# Design review: an antibody Fv against a bacterial polyketide cyclase

The target is a bacterial polyketide cyclase: MDAVLTPIAELDAELNQMILEGRALEAFEKFYADSCVMMDQGFEPWEGKELNRQREEDFFSKITDFRAGELKESAVGDDVTFSIWHFDYTHAEWGDVKYDQVAVRHWKDGKIVLERFYKG

The starting Fv, numbered sequentially along each chain: VH: EVQLVQSGAEVKKPGASVKVSCKASGYTFTVYYIHWVRQAPGQGLEWIGGIIAYKGKKVYRRKFQGRVTMTADTSTSTVYMELSSLRSEDTAVYYCARSGSFYAFEVWGQGTLVTVSS VL: DVQVTQSPSSLSASVGDRVTITCRSSQSLVDTLGDNELSWYLHKPGKAPQLLIYEASNRASGVPDRFSGSGSGTDFTLTISSLQPEDFATYYCMQSKDIKPTFGQGTKVEIK

Modelled complex:
């Protein structure tokens, strides 16, 4: 039996808005399933919310100068959402970093179960 | 253990500014909002604004826009709230608080009494 | 602008009494996941506020089970099932549906 759920377009929009507000970790807690998997090009998948929480916290804790985080475009499919972001920041381990990124989010029962990142 | 420790009491004259500090420990400082809330004598709690350090983002209640400035020093895990052009009605206890994964203020500083008197 | 209003502004009660405090919001506090973004705080003079209830009905860690929250949408209630001496304080609801939270005006619970 499926519960009546908010359309993923609305969930994804709230998630992106929270990121724009600087509430990325709160959004992670709110919208990601306990079983969530995150993937980036060239790396093995990171499985589970606990591991990915630690990875998210580590990432943000090492930002030393944040210059831009802009949502450029988004699209919604049946169980998947797409967001194109522009990021510009300095990271303690990586130095100055500037790129566009596509985040591909797979939703199930109102939560993200898989997120994949692509750079171009 | 998550803790927020605030600077000591201040006495100021009308027209002056006050800068209150809130030192955070026990969690990753830069990645959660720290908020400021005050209570004037005989009044309720009043939200002033919040800051999140990694992004440098600040949000202020409209009433305080133009008089309040919030800053963060990541090297000391400390946020500051500066309130300018003080008036007697700014006499209050000022609290910092951290919002977390429950969308509520889970941890509070001990409070800082600011007295504005002529 | 989301406003929250508490009732009553004050009340007198004895130890052992059941106490009920209401909070009404000018807008629905239900978020996209169906959670109600309303919290309750206890505040005593000279002490920091203390979180009691989050998301309308969940007790915060270490909060005694005599405190309970209920309600949804725009109407919320804090109940203290059997008032204890340490419960004489001022209680606040707070909406946090967006980035700019708002407190109610407070309810002072005084010893009769």
């Amino acid at each position: 039996m499926d519960a009546v759920l908010t359309p993923i377009a609305e969930l994804d929009a709230e998630l992106n808005q929270m990121i724009l507000e600087g509430r990325a970790l709160e959004a992670f807690e709110k919208f990601y399933a306990d079983s969530c998997v995150m993937m980036d090009q060239g790396f093995e998948p990171w499985e589970g919310k606990e591991l990915n929480r630690q990875r998210e916290e580590d990432f943000f804790s090492k930002i030393t100068d944040f210059r831009a985080g802009e949502l450029k475009e988004s699209a919604v499919g049946d169980d998947v959402t797409f967001s194109i972001w522009h990021f510009d920041y300095t990271h303690a381990e990586w130095g100055d970093v500037k790129y566009d990124q596509v985040a591909v989010r797979h939703w199930k029962d109102g939560k993200i179960v898989l997120e994949r990142f692509y750079k171009g | 253990e998550v803790q927020l420790v605030q600077s000591g009491a201040e006495v100021k004259k009308p027209g002056a500014s006050v800068k209150v500090s809130c030192k955070a420990s026990g969690y990753t400082f830069t990645v959660y909002y720290i908020h400021w809330v005050r209570q004037a004598p005989g009044q309720g709690l009043e939200w002033i604004g919040g800051i999140i350090a990694y992004k440098g983002k600040k949000v202020y209640r409209r009433k305080f826009q133009g008089r309040v400035t919030m800053t963060a020093d990541t090297s000391t895990s400390t946020v500051y709230m500066e309130l300018s052009s003080l008036r007697s009605e700014d006499t209050a206890v000022y609290y910092c608080a951290r919002s977390g994964s429950f969308y509520a203020f889970e941890v509070w500083g001990q409070g800082t009494l600011v007295t504005v008197s002529s | 602008d989301v406003q929250v209003t508490q009732s009553p502004s004050s009340l007198s009660a004895s130890v052992g009494d059941r106490v009920t405090i209401t909070c009404r919001s000018s807008q629905s506090l239900v978020d996209t996941l169906g959670d109600n973004e309303l919290s309750w705080y206890l505040h005593k003079p000279g002490k920091a506020p203390q979180l009691l209830i989050y998301e309308a009905s969940n007790r915060a860690s270490g909060v005694p089970d005599r405190f309970s929250g209920s309600g949804s949408g725009t109407d919320f209630t804090l109940t203290i099932s059997s008032l204890q001496p340490e419960d004489f304080a001022t209680y606040y609801c707070m909406q946090s549906k967006d980035i700019k939270p708002t407190f109610g005006q407070g309810t002072k619970v005084e010893i009769k």

All structures and binding outcomes here are computed predictions; none has been measured.

## 1. Heavy-chain Ile52Gln/Gly100Gln

Heavy-chain Ile52Gln/Gly100Gln scores far below the starting design. Originally, Ile52 in CDR-H2 rests against target Gly22, and Gly100 in CDR-H3 grazes target Glu26. The mutant cannot be placed reliably on the target, so its contacts are unknown. Lost nonpolar packing or crowding at the former glycine could be responsible. The starting Fv remains the working design.

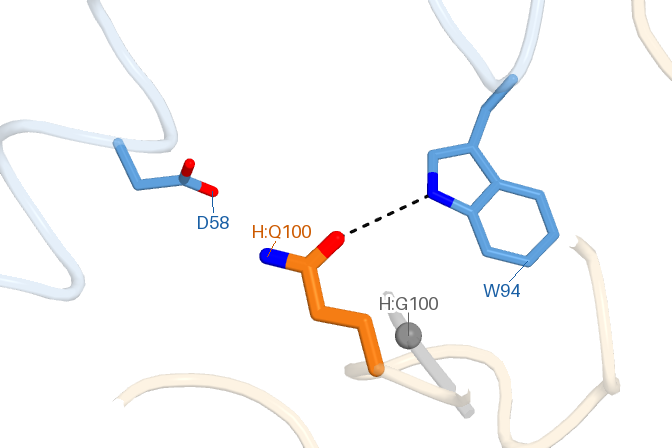
Heavy-chain Gly100Gln with target Asp58 and Trp94 in blue, the old side chain in gray and the new in orange, and the old binder overlaid on the new pose. Throughout, dashed lines are the polar contacts of just the one model drawn; the text follows the consensus of the predictions, so the two can differ.

## 2. Heavy-chain Tyr103Val

With heavy-chain Tyr103Val, the mutant scores about level with the working design and is not kept. The CDR-H3 tyrosine lies against target Met18, Glu26 and Lys30, whereas valine only brushes Arg23 and Glu26. The ring's packing apparently contributes little on balance.

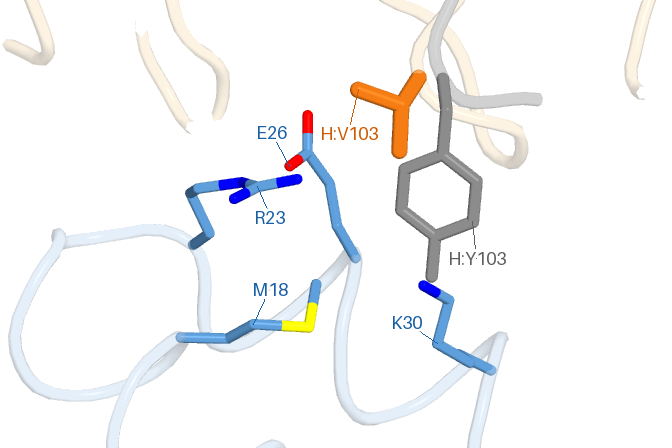
Heavy-chain Tyr103Val with target Met18, Arg23, Glu26 and Lys30.

## 3. Light-chain Thr32Val

Light-chain Thr32Val is expected to enhance affinity and enters the working design. This CDR-L1 residue keeps its backbone hydrogen bond to target Thr6 and loses the hydrogen bond to Glu14, while its packing extends from Glu14 to Leu11 and Phe31.

Nearby, light-chain Asp35 and Glu55 gain salt bridges to target Lys30. Light-chain Asp31 escapes the like charge of target Glu14 but stops packing against Lys30, and light-chain Leu33 loses target Leu11. The benefit may come from this rearrangement as much as from valine's nonpolar surface.

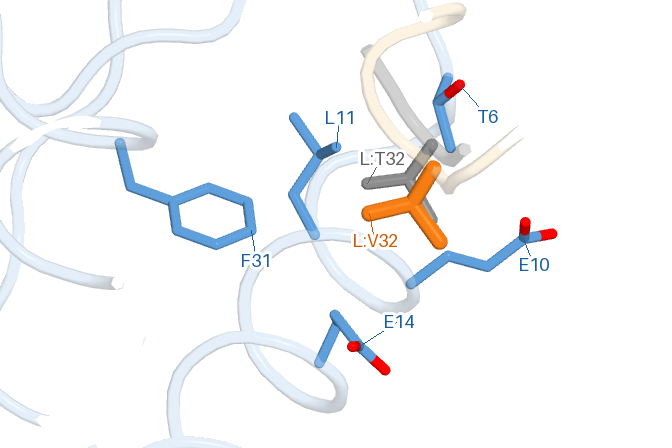
Light-chain Thr32Val with target Thr6, Glu10, Leu11, Glu14 and Phe31.

## 4. Heavy-chain Lys55Ile/light-chain Glu37Leu

Heavy-chain Lys55Ile/light-chain Glu37Leu is expected to reduce affinity and is dropped. Lys55 in CDR-H2 donates hydrogen bonds to the target backbone at Ile19 and Leu20. Isoleucine cannot, although it retains contact with target Phe66 and adds Gly22. In CDR-L1, Leu37 leaves only a glancing contact where Glu37 forms a salt bridge to target Lys30. Light-chain Glu55 loses its bridge too, while light-chain Leu33 regains target Leu11. The lost polar bonds probably outweigh the added packing, though neither replacement is tested alone.

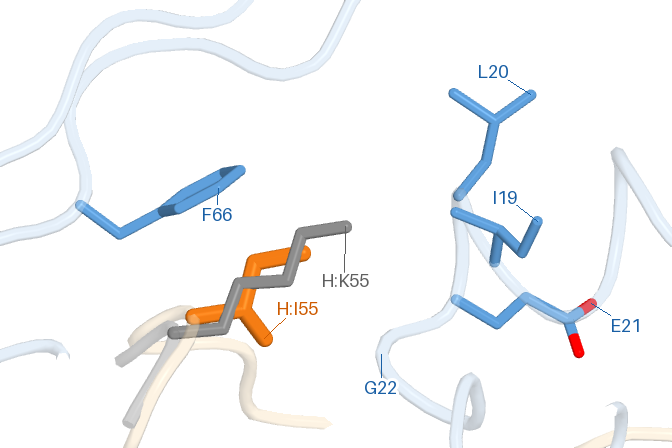
Heavy-chain Lys55Ile with target Ile19, Leu20, Glu21, Gly22 and Phe66.

## 5. Heavy-chain Ser101Leu/light-chain Lys97Arg

The heavy-chain Ser101Leu/light-chain Lys97Arg mutant scores above the working design and takes its place. Ser101 in CDR-H3 only skims target Glu26, Glu29 and Lys30, while the larger leucine settles against Glu29. In CDR-L3, Lys97 has no persistent partner, but arginine forms a salt bridge with target Glu14. Greater reach plausibly helps at both sites, although their shares cannot be separated.

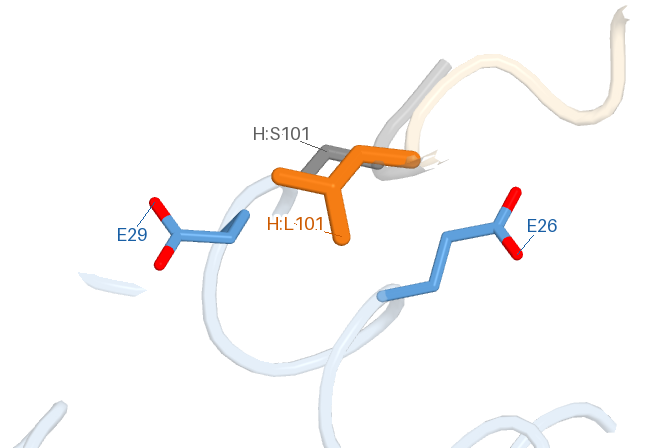
Heavy-chain Ser101Leu with target Glu26 and Glu29.

## 6. Light-chain Leu33Asp

Light-chain Leu33Asp scores below the working design, so leucine stays. In CDR-L1, Leu33 lies against target Lys30 and Phe31. The mutant docks differently, with Asp33 against target Lys119. A short, charged side chain seems a poor match for the phenyl ring and lysine methylenes that leucine covers.

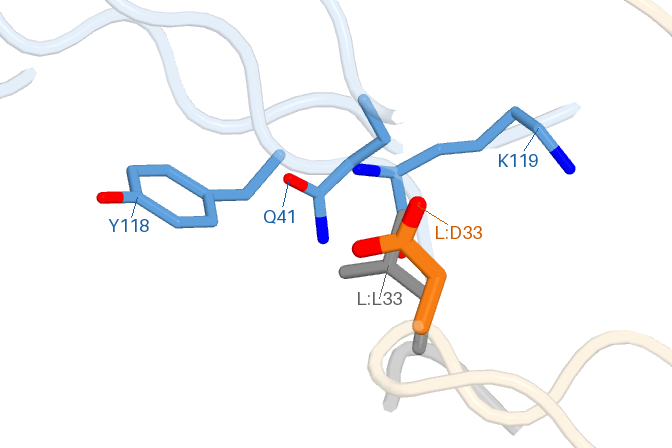
Light-chain Leu33Asp with target Gln41, Tyr118 and Lys119, the old binder overlaid on the new pose.

## 7. Light-chain Val32Thr

Light-chain Val32Thr, which restores the starting residue, is expected to enhance affinity and is carried forward. Threonine keeps the backbone hydrogen bond to target Thr6 and adds backbone and side-chain hydrogen bonds to Glu14. Its packing retains target Leu11 and Glu14 and exchanges Phe31 for Glu10, while light-chain Leu33 recovers target Leu11.

This reverses the preference seen in mutant 3. The background now includes heavy-chain Leu101 and light-chain Arg97, the latter also engaging target Glu14, so the loop may sit in a way that better suits a hydroxyl.

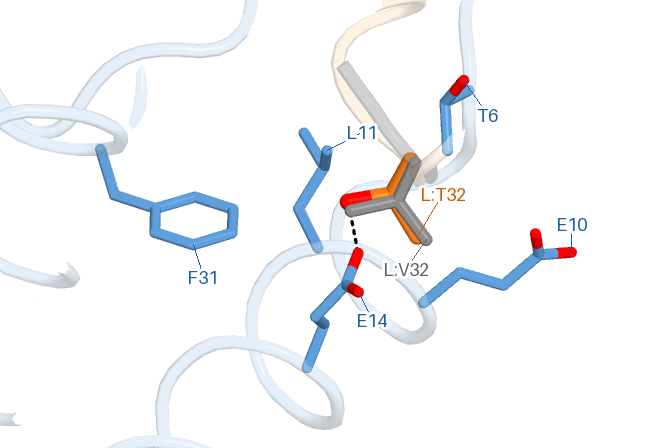
Light-chain Val32Thr with target Thr6, Glu10, Leu11, Glu14 and Phe31.

## 8. Heavy-chain Tyr54Asp

Heavy-chain Tyr54Asp is expected to reduce affinity sharply and is discarded. Tyr54 in CDR-H2 covers target Phe60 and Ile63, and with aspartate no dependable binding arrangement emerges. A likely cause is the exchange of a broad ring for a small carboxylate, which is costly to bury against hydrophobic residues.

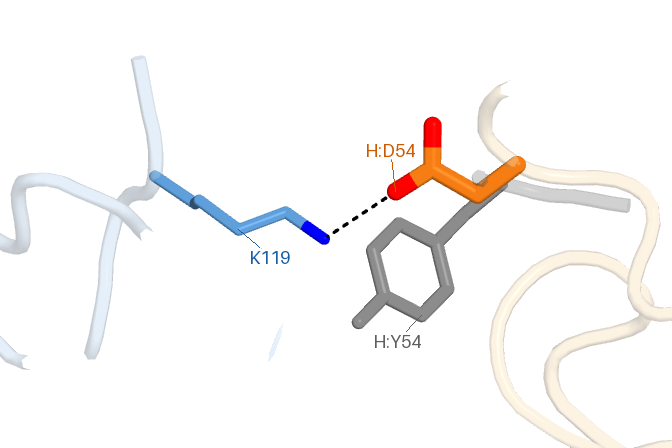
Heavy-chain Tyr54Asp with target Lys119, the old binder overlaid on the new pose.

## 9. Heavy-chain Ser99Arg/Tyr103Gly

Carrying heavy-chain Ser99Arg/Tyr103Gly, this mutant scores above the working design, and both CDR-H3 replacements are kept. By this stage Ser99 has no stable contact, and Tyr103 leans on target Arg23. Arg99 forms a salt bridge with target Glu26, despite approaching the positive Arg23, while Gly103 hardly reaches Glu26.

Heavy-chain Thr28 gains packing against target Glu57, heavy-chain Tyr33 shifts from target Arg23 to Gly22, and light-chain Asp31 again nears the like charge of target Glu14. The new bridge and the room left by the ring may both contribute.

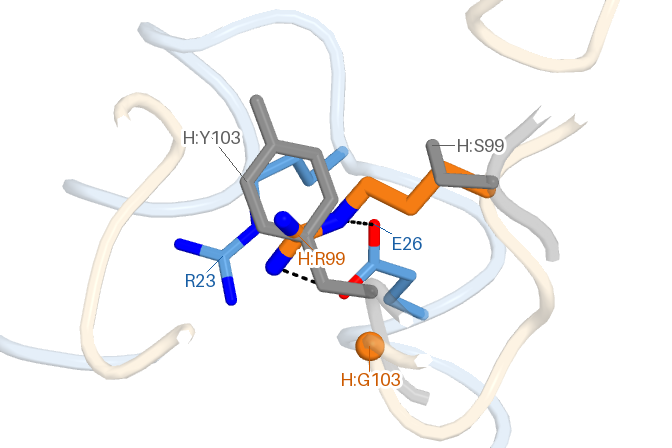
Heavy-chain Ser99Arg/Tyr103Gly with target Arg23 and Glu26.

## 10. Heavy-chain Arg99Ile

Heavy-chain Arg99Ile scores below the working design, which keeps its arginine. Isoleucine finds no lasting target contact, so both the Glu26 salt bridge and the repulsion from Arg23 disappear. Light-chain Asp31 also moves away from target Glu14 and loses its packing against Lys30. With heavy-chain Gly103 unchanged, the comparison suggests that arginine's bridge is worth the nearby like charge.

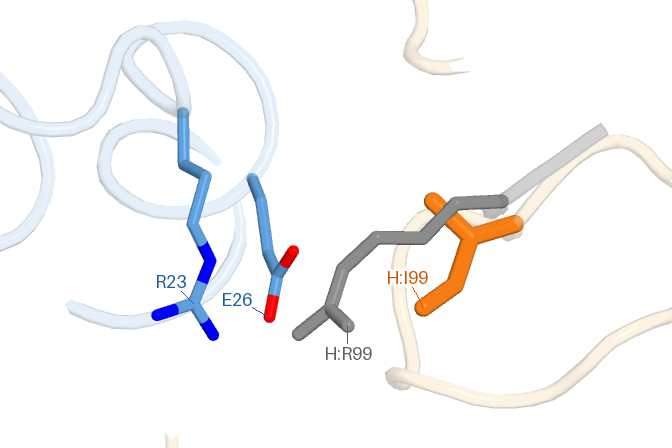
Heavy-chain Arg99Ile with target Arg23 and Glu26.

## 11. Heavy-chain Tyr54Phe/Gly103Arg

The heavy-chain pair Tyr54Phe/Gly103Arg is expected to reduce affinity greatly, and neither replacement is retained. Phe54 still covers target Phe60 and Ile63. Arg103 presses against target Glu26, which glycine only grazes, but brings positive charge close to target Arg23 and Lys30. Heavy-chain Tyr33 also loses target Gly22. Repulsion is a plausible cause, but loss of the tyrosine hydroxyl may matter too.

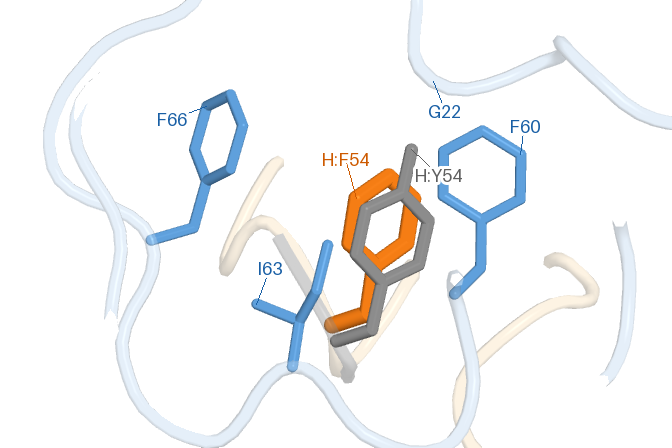
Heavy-chain Tyr54Phe with target Gly22, Phe60, Ile63 and Phe66.

## 12. Light-chain Leu33Glu

With light-chain Leu33Glu, the mutant scores far below the working design and is set aside. Leucine nestles among target Leu11, Lys30 and Phe31, whereas glutamate holds no consistent contact, even with the lysine. Together with the aspartate result, this points to a need for nonpolar packing here.

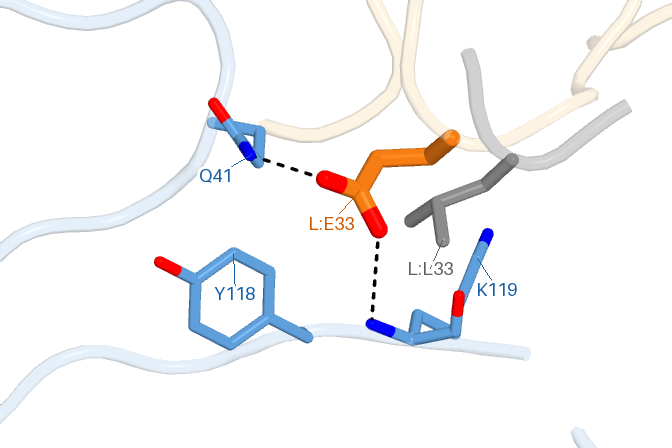
Light-chain Leu33Glu with target Gln41, Tyr118 and Lys119, the old binder overlaid on the new pose.

## 13. Heavy-chain Tyr54Leu

Heavy-chain Tyr54Leu scores far below the working design, so tyrosine remains. Leucine contacts the same target residues, Phe60 and Ile63, so local contacts do not explain the large drop. Elsewhere, heavy-chain Thr28 loses its hydrogen bond and packing with target Glu57, heavy-chain Val31 loses target Ser61, and heavy-chain Lys55 gains target Gly22. Tyrosine's shape or hydroxyl may help seat the neighbouring CDR-H1 loop.

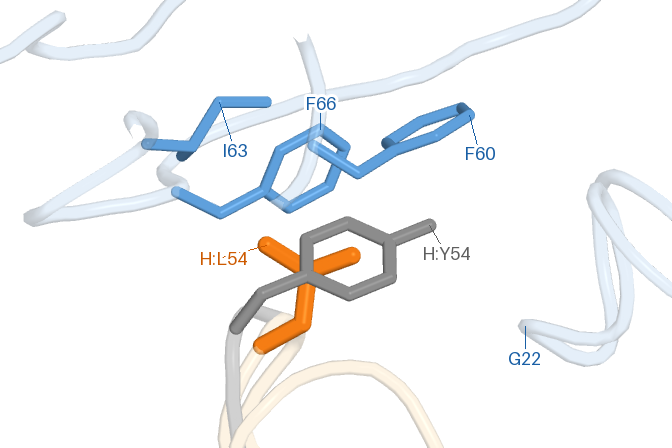
Heavy-chain Tyr54Leu with target Gly22, Phe60, Ile63 and Phe66.

## 14. Heavy-chain Lys57Tyr

Heavy-chain Lys57Tyr is expected to leave affinity about unchanged and is not adopted. Lys57 in CDR-H2 rests on target Glu21. Tyrosine extends that contact to Gly22, but heavy-chain Lys55 loses its hydrogen bond to the backbone of target Leu20. The gain and loss may cancel.

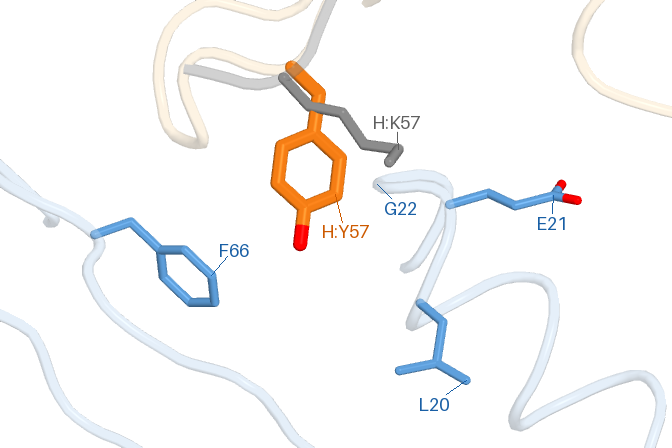
Heavy-chain Lys57Tyr with target Leu20, Glu21, Gly22 and Phe66.

## What the predictions favor

Mutant 9 is the best design overall, scoring far above the start with a confidently modelled interface. It carries heavy-chain Ser99Arg/Ser101Leu/Tyr103Gly and light-chain Lys97Arg.

Its sequence: VH: EVQLVQSGAEVKKPGASVKVSCKASGYTFTVYYIHWVRQAPGQGLEWIGGIIAYKGKKVYRRKFQGRVTMTADTSTSTVYMELSSLRSEDTAVYYCARRGLFGAFEVWGQGTLVTVSS VL: DVQVTQSPSSLSASVGDRVTITCRSSQSLVDTLGDNELSWYLHKPGKAPQLLIYEASNRASGVPDRFSGSGSGTDFTLTISSLQPEDFATYYCMQSRDIKPTFGQGTKVEIK

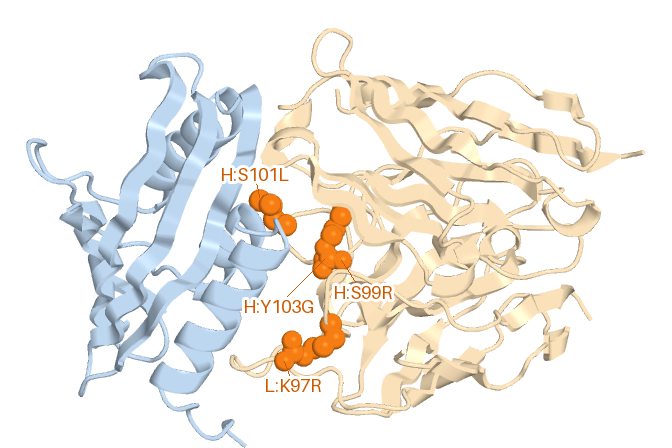
The final complex, with the target pale blue, the binder pale orange and side chains that differ from the start as orange spheres.

On the heavy chain, the predictions favor Tyr54 over target Phe60 and Ile63, a hydrogen-bond donor such as Lys55 facing the target backbone at Ile19 and Leu20, and Arg99 paired with target Glu26. Heavy-chain Leu101 and Gly103 are supported only as members of paired replacements. Position 103 does not appear to need a ring, and position 57 accepts lysine or tyrosine.

On the light chain, they favor nonpolar Leu33 against target Leu11, Lys30 and Phe31, with acidic residues at positions 31, 35, 37 and 55 around that lysine. Target Glu14 is met by light-chain Arg97 and Thr32, although the choice between threonine and valine depends on the background.

The predictions argue against acids at light-chain 33, aspartate or leucine at heavy-chain 54, and isoleucine at heavy-chain 99. Less certainly, because the evidence comes from double mutants, they also disfavor positive charge at heavy-chain 103 and nonpolar replacements for heavy-chain Lys55 and light-chain Glu37.